# Nanobody changes against an Acinetobacter PrtN family protein

The target is a pyocin activator PrtN family protein from Acinetobacter.

Target sequence: MNRNNLSEQPIELNSQEFVVGDMVVVNELDHKEIFEVFGFYYSTPKRLFVKSACGKQLTLPVQFFRSASIAELEAKRRLTAEELARAEVS

Starting nanobody, numbered sequentially along the chain: QVQLQESGGGLVQAGGSLRLSCAVSGIIFSNYMMYWYRQAPGKQRELVAIILNDGSTLYADSAKGRFTISRDNTKNTVYLQMDNLKPEDTAVYYCNAPDFEDDYWGQGTQVTVSS

The predicted pose of the binder on its target:
């Protein structure tokens, strides 16, 4: 059921299905923690329920998430685009 | 019936301030994380700020340092204090209360920042 009065969804919805246990980051949030998917709301758009290592829990529509990279898992935080580019080269 | 009603929008000059309010009824307000989003014409909806059940807050990079989300559980109201406003902050602002079965949204309040 869609209670969102916005007429458009992002044209490139995240087609990758997330599952419980997936490690994700939130784009453009000032908080750089990596989150683990632990549940879903099945609204439109679908939301992930996530938690951080320190126990912070939140939910956002799936388009706000991406999978954490190997470099981010190793660093234990979201990396900037510049940091990710450097990890790829080195 | 669940109702989220935003107010406090309007026209303001760049550098100015506004405080948005979102009055909530029909739910046990203290149990909900509360969110502010905005959407400018022709753009995708973007997150602005989150206030969690325990009162902790998270901000989009674009809002950090200028916007403050807060809540008053005795008035069932969430606020967004917006300082140092810029023309790029012009948008319809929505409050949001996610729920397992339904996702509750207000109808939005227009904020227009003139240069």
């Amino acid at each position: 059921m869609n209670r969102n009065n916005l007429s458009e969804q992002p044209i490139e919805l995240n087609s990758q299905e997330f599952v419980v246990g997936d490690m994700v980051v939130v784009n453009e949030l000032d908080h750089k923690e990596i989150f683990e998917v632990f549940g879903f709301y099945y609204s439109t758009p679908k939301r992930l329920f996530v938690k951080s290592a320190c126990g912070k829990q939140l939910t956002l529509p799936v388009q706000f998430f991406r999978s954490a990279s190997i470099a981010e898992l190793e660093a234990k935080r979201r990396l900037t685009a510049e940091e990710l580019a450097r990890a790829e080269v080195s | 019936q669940v109702q989220l009603q935003e107010s406090g929008g309007g026209l303001v000059q760049a550098g100015g301030s506004l405080r948005l309010s979102c009055a909530v009824s029909g739910i046990i307000f203290s149990n909900y994380m509360m969110y502010w989003y905005r959407q400018a014409p022709g753009k995708q909806r973007e997150l602005v700020a989150i206030i969690l059940n325990d009162g902790s807050t998270l901000y989009a990079d674009s809002a950090k340092g200028r916007f403050t989300i807060s809540r008053d559980n005795t008035k069932n109201t969430v606020y967004l204090q917006m300082d140092n406003l810029k023309p790029e902050d012009t948008a319809v602002y929505y409050c949001n209360a996610p729920d397992f079965e339904d996702d509750y949204w207000g109808q939005g309040t227009q904020v227009t920042v003139s240069s």

All structures and effects on binding below are computed predictions, not measurements.

## P98R

P98, in the nanobody's CDR3, rests against target R47 and T59. Calculations indicate that P98R disfavors complex formation. The mutant cannot be placed reliably on the target, possibly because the new positive charge is repelled by R47.

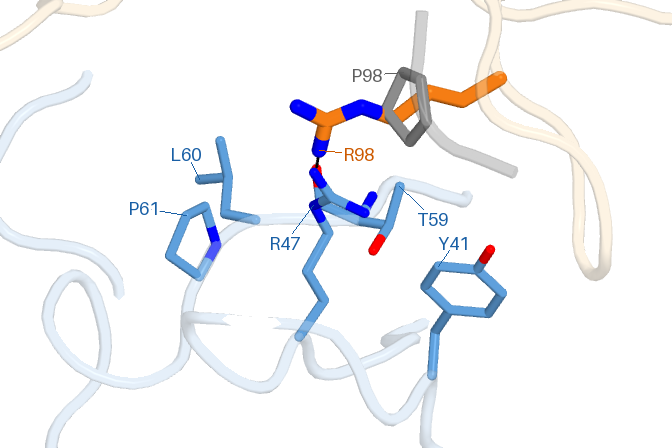
P98R near target Y41, R47 and T59, with the old side chain gray, the new one orange and target residues blue. Only one of the repeated predictions is pictured each time, with dashes for its possible hydrogen bonds; only those that persist from model to model count as bonds in the text.

## S56W

S56, in CDR2, only grazes target K56. With S56W, the modelled complex seems about as tightly bound as the starting one. The tryptophan lies against target H31 and K56, but nanobody Y59 loses a hydrogen bond to target D30, and nanobody D61 sits near that residue's like charge. Gains and losses may cancel, and serine stays.

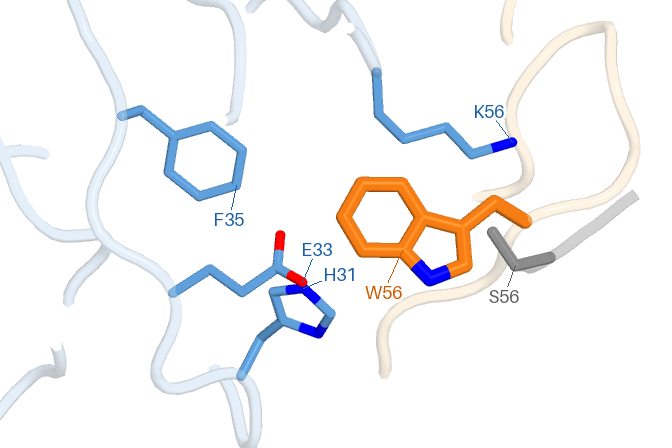
S56W with target H31, E33, F35 and K56.

## Y104D

Y104, in CDR3, has no lasting contact with the target. With Y104D in place, the target is predicted to be engaged worse than by the starting design. No dependable binding arrangement emerges, and the contacts do not explain why. The tyrosine may support the loop's shape.

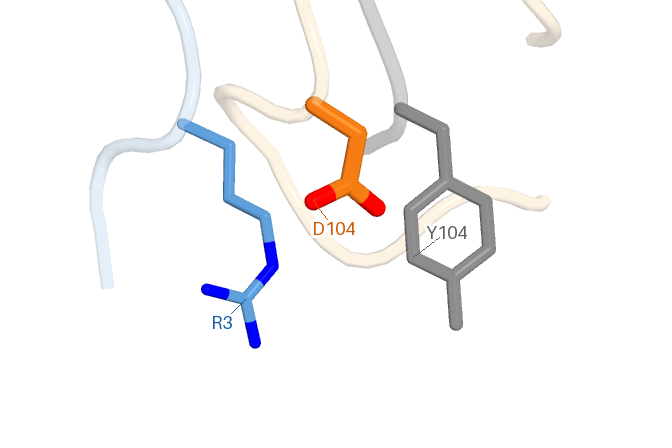
Y104D, overlaid on the earlier design's pose, with target R3.

## D103G

D103, in CDR3, lies against target R47 and forms a salt bridge with it. With D103G, predicted binding is weaker than for the starting design. The mutant's position on the target is uncertain. Glycine removes the charge pairing and adds flexibility, and either could be responsible.

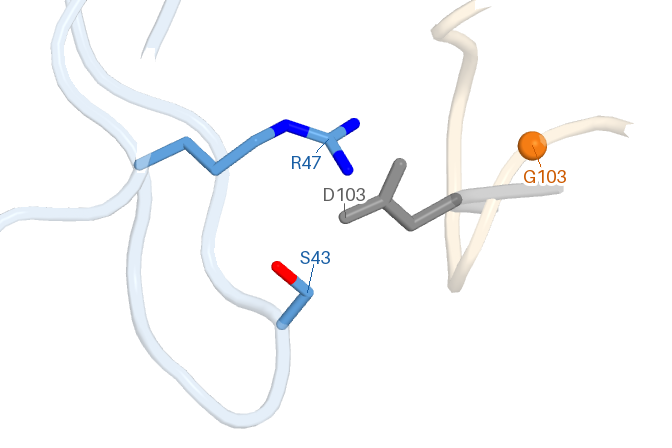
D103G with target S43 and R47.

## P98D

This mutant replaces the CDR3 proline beside target R47 and T59 with aspartate. Calculations indicate that P98D favors complex formation. D98 keeps both contacts, forms a salt bridge with R47 and hydrogen bonds to target Y41 and T59. Nanobody F100 also settles against target Q57 and L58. An acid probably suits this spot because it complements R47, which arginine could not do. P98D is carried forward.

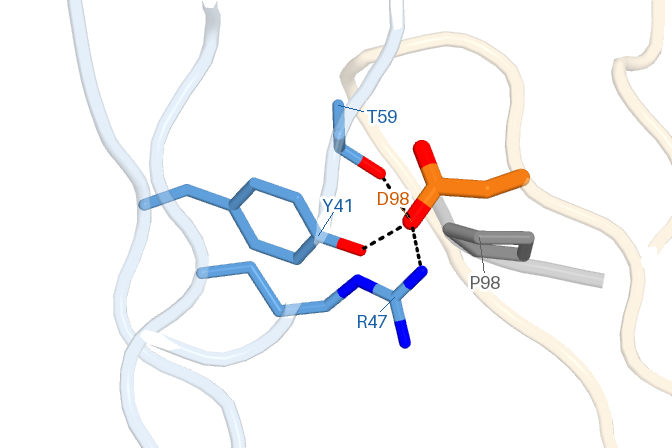
P98D with target Y41, R47 and T59.

## L58Q

Nanobody L58, in CDR2, touches target L29 and H31. With L58Q, the modelled complex seems far more loosely bound than with the best design so far. The mutant finds no convincing placement. A flexible, polar amide is probably a poor substitute for leucine against this partly hydrophobic surface.

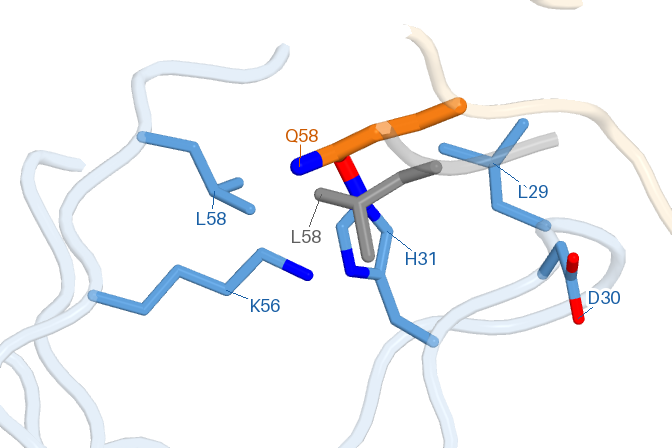
Nanobody L58Q with target L29, H31 and L58.

## L58Y

Here the same leucine, next to target L29 and H31, becomes tyrosine. With L58Y in place, the target is predicted to be engaged better than by the best design so far. The tyrosine keeps those contacts, reaches target L58 and hydrogen bonds to target E33. Nearby, target K56 gains a salt bridge from nanobody D54 and a hydrogen bond from nanobody S56. The broad ring likely covers the patch more fully than leucine does. L58Y is kept alongside P98D.

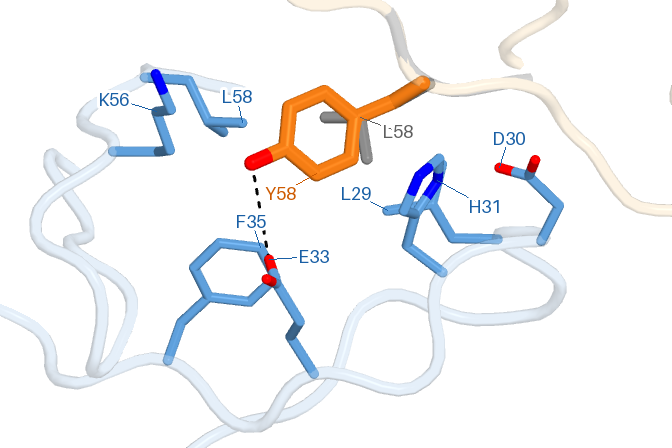
Nanobody L58Y with target L29, H31, E33 and L58.

## D54Y

D54, in CDR2, now pairs with the positive charge of target K56. With D54Y, predicted binding is much weaker than for the best design so far. No reliable complex is obtained. The loss of the acid may matter, as may the bulk of a ring in this tight turn.

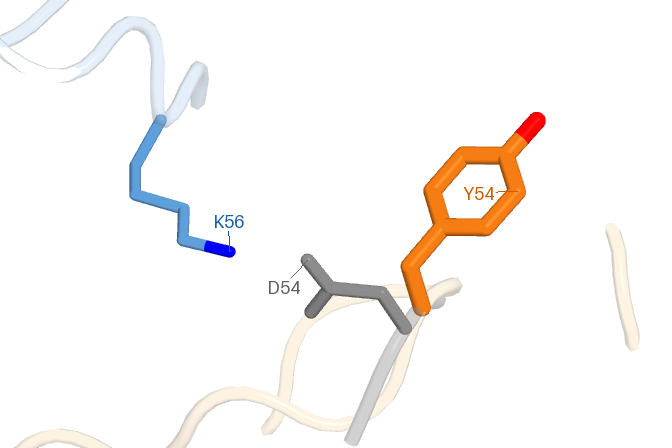
D54Y, overlaid on the earlier design's pose, with target K56.

## L52M/S56I/Y58L

All three changes fall in CDR2. L52 touches target K56 and L58, S56 hydrogen bonds to target K56, and Y58 contacts target L29, H31, E33 and L58. Calculations indicate that L52M/S56I/Y58L strongly disfavors complex formation. The mutant's placement is unresolved. Y58L undoes an earlier gain and isoleucine lacks serine's hydroxyl, but the effects of the three changes cannot be separated.

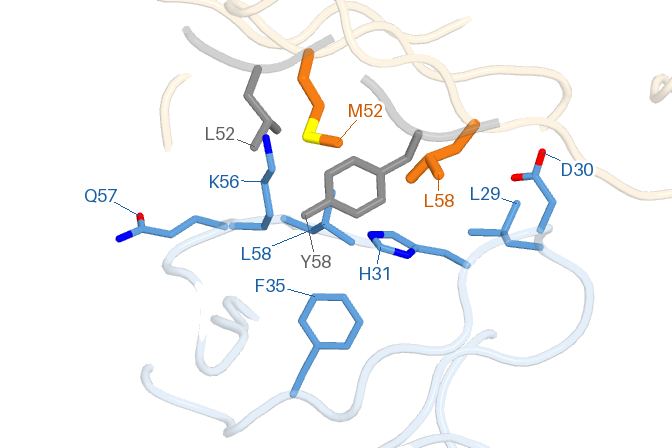
Nanobody Y58L and L52M with target L29, H31, K56 and L58.

## Y58F

Y58F removes the hydroxyl through which nanobody Y58 bonds to target E33. The modelled complex seems just as tightly bound as with the best design so far. The ring still meets target L29, H31 and L58, although the E33 bond goes, as do hydrogen bonds elsewhere to target T59 and Y41. This suggests that the ring matters more than the hydroxyl. Tyrosine is retained.

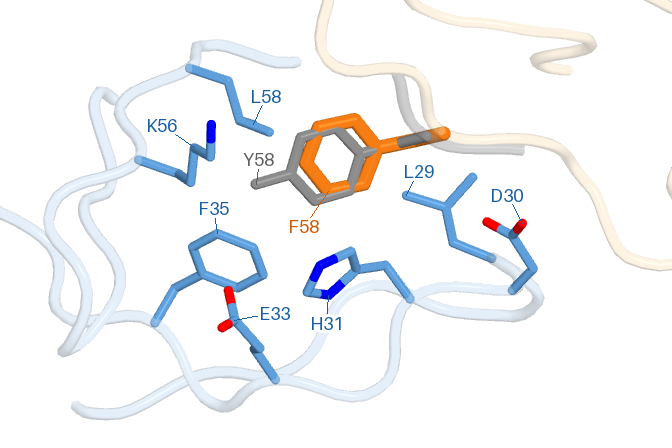
Y58F with target L29, H31, E33 and L58.

## M33R/Y58H/Y59W

M33, in CDR1, touches target L58. In CDR2, Y58 covers the patch around target L29 and H31, while Y59 bonds through its backbone to target D30. With M33R/Y58H/Y59W in place, the target is predicted to be engaged far worse than by the best design so far. The mutant has no well-defined place on the target. A charge against target L58 or a smaller, more polar ring at nanobody position 58 could be costly, but no change is tested alone.

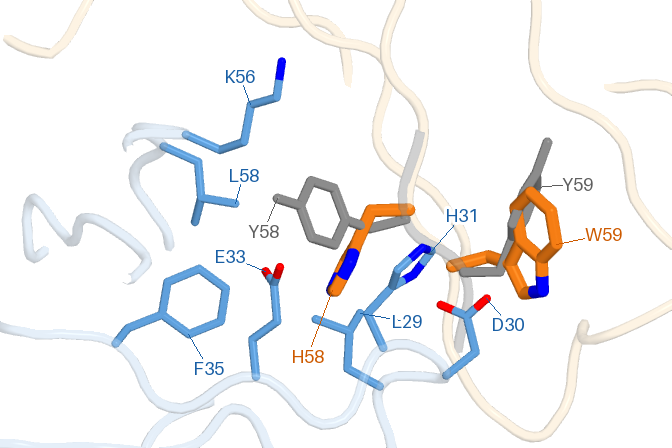
Y58H and Y59W, overlaid on the earlier design's pose, with target L29, D30 and H31.

## Y59V

Y59, in CDR2, uses its backbone rather than its ring to hydrogen bond with target D30. With Y59V, predicted binding is stronger than for the best design so far. Valine keeps the backbone-to-backbone bond, while nanobody Y58 comes to rest against target E33 and nanobody D61 against target L29. Other contacts disappear, including the salt bridge from nanobody D54 to target K56, so the contacts give no clear explanation. Valine's preference for extended strands may help. Y59V is carried forward.

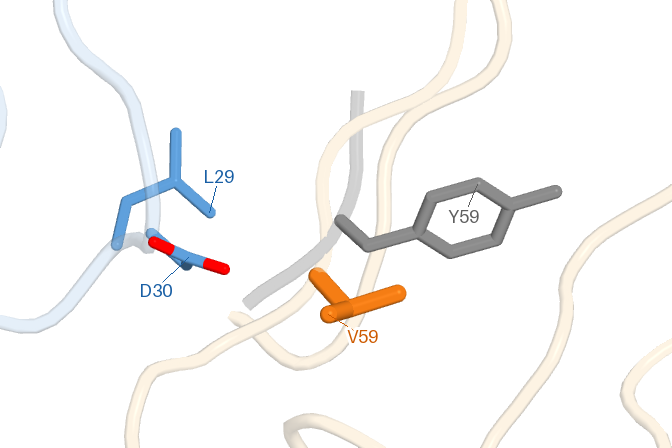
Y59V with target L29 and D30.

## F100R

F100, in CDR3, nestles among target F38, F49, Q57, L58 and T59. Calculations indicate that F100R strongly disfavors complex formation. The arginine still touches F38 and F49 and hydrogen bonds to Q57, but it no longer meets L58 or T59. In this setting, a new polar bond apparently fails to make up for the ring's hydrophobic contact.

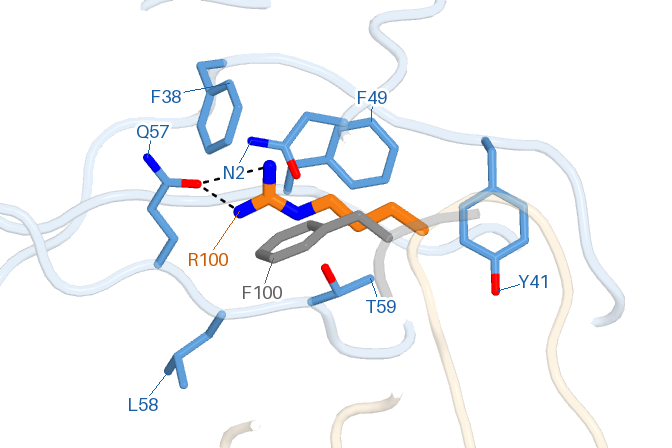
F100R with target F38, F49, Q57, L58 and T59.

## D98Y

D98, in CDR3, forms a salt bridge with target R47, hydrogen bonds to target Y41 and touches target T59. With D98Y, the modelled complex seems far more loosely bound than with the best design so far. The mutant cannot be positioned with confidence. Like arginine, tyrosine is large and lacks a negative charge, which supports the idea that this site prefers a small acid.

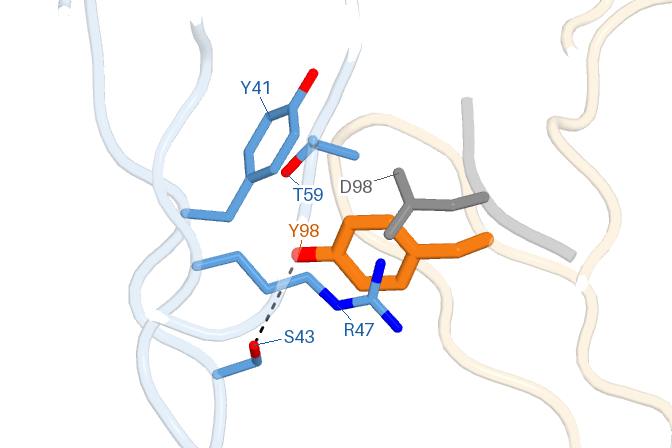
D98Y with target Y41, R47 and T59.

## I50S/F100N/D103Y

I50, in CDR2, touches target L60. In CDR3, F100 sits against target F38 and F49, and D103 pairs with target R47. With I50S/F100N/D103Y in place, the target is predicted to be engaged far worse than by the best design so far. No trustworthy arrangement is found. The mutant gives up hydrophobic side chains and an acid together, and their shares of the loss are unknown.

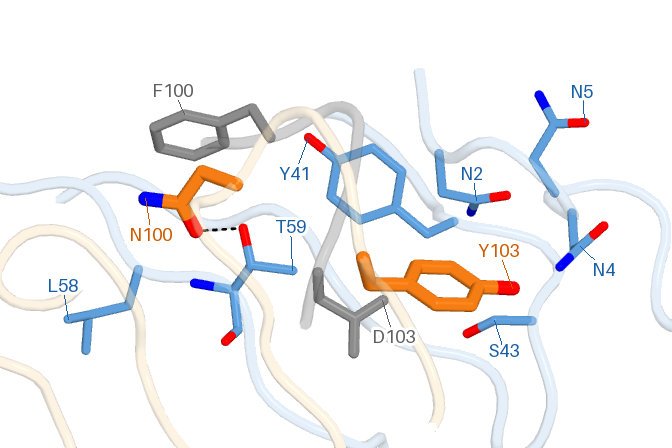
F100N and D103Y with target Y41, S43, L58 and T59.

## Y35V/F100R/D102G

Y35, in CDR1, hydrogen bonds to the backbone of target T59 and touches target L60. In CDR3, F100 occupies the patch around target F38 and F49, and D102 only brushes target R3 and Y41. With Y35V/F100R/D102G, predicted binding is stronger than for the best design so far.

V35 makes little contact with target L60. R100 lies against target F38 and F49 and bonds to Q57, and the backbone of G102 bonds to target Y41. Nanobody M33 gains contact with target T59, and the salt bridge from nanobody D54 to target K56 returns. F100R alone was strongly unfavorable, so its effect appears to depend on one or both companions. Extra room or loop flexibility may accommodate the arginine, but neither companion is tested separately. All three changes are kept.

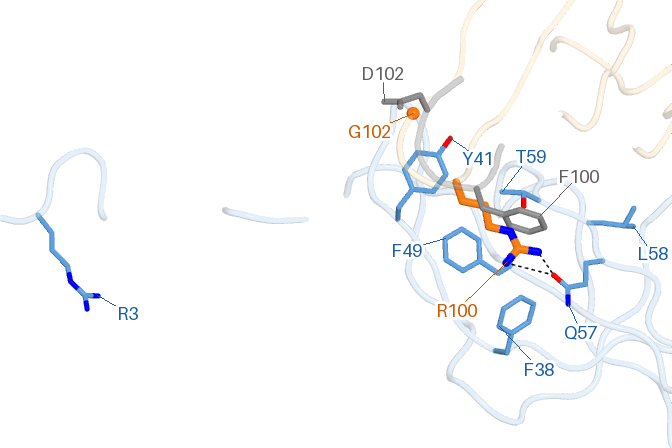
F100R and D102G with target F38, Y41, F49 and Q57.

## The resulting design

The best design overall is Y35V/L58Y/Y59V/P98D/F100R/D102G. It is predicted to bind far better than the starting nanobody, with a confidently modelled interface.

Final sequence: QVQLQESGGGLVQAGGSLRLSCAVSGIIFSNYMMVWYRQAPGKQRELVAIILNDGSTYVADSAKGRFTISRDNTKNTVYLQMDNLKPEDTAVYYCNADDREGDYWGQGTQVTVSS

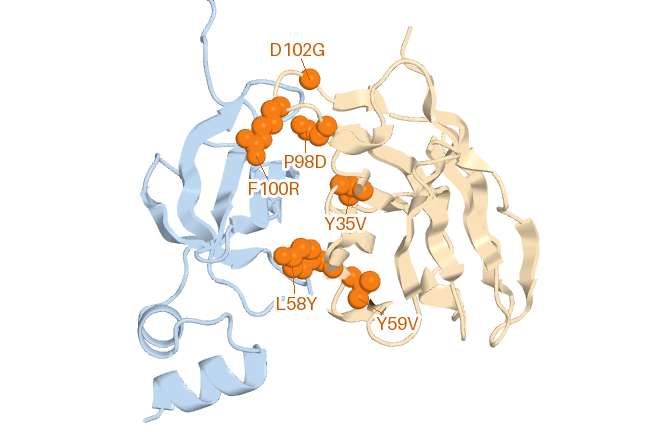
The whole final complex, with the target pale blue, the nanobody pale orange and side chains that differ from the start as orange spheres.

## What the target wants from a binder

The predictions favor acids facing the target's basic residues: nanobody D98 and D103 at target R47, and, less certainly, nanobody D54 at target K56. They also favor tyrosine or phenylalanine at nanobody position 58, over target L29 and H31. At nanobody position 59, valine is preferred to tyrosine and preserves the backbone bond to target D30.

In the final model, nanobody M33, Y37, L47, I50 and L52 cover the hydrophobic surface formed by target L29, L58, L60 and F64. Nanobody K64 pairs with target D30, and nanobody D61 with target R78. None of these nanobody positions is tested alone.

The predictions argue against large, non-acidic side chains at nanobody position 98, glutamine at 58, tyrosine at 54, glycine at 103 and aspartate at 104. Against target F38 and F49, they favor keeping phenylalanine at nanobody position 100, unless arginine arrives together with Y35V and D102G.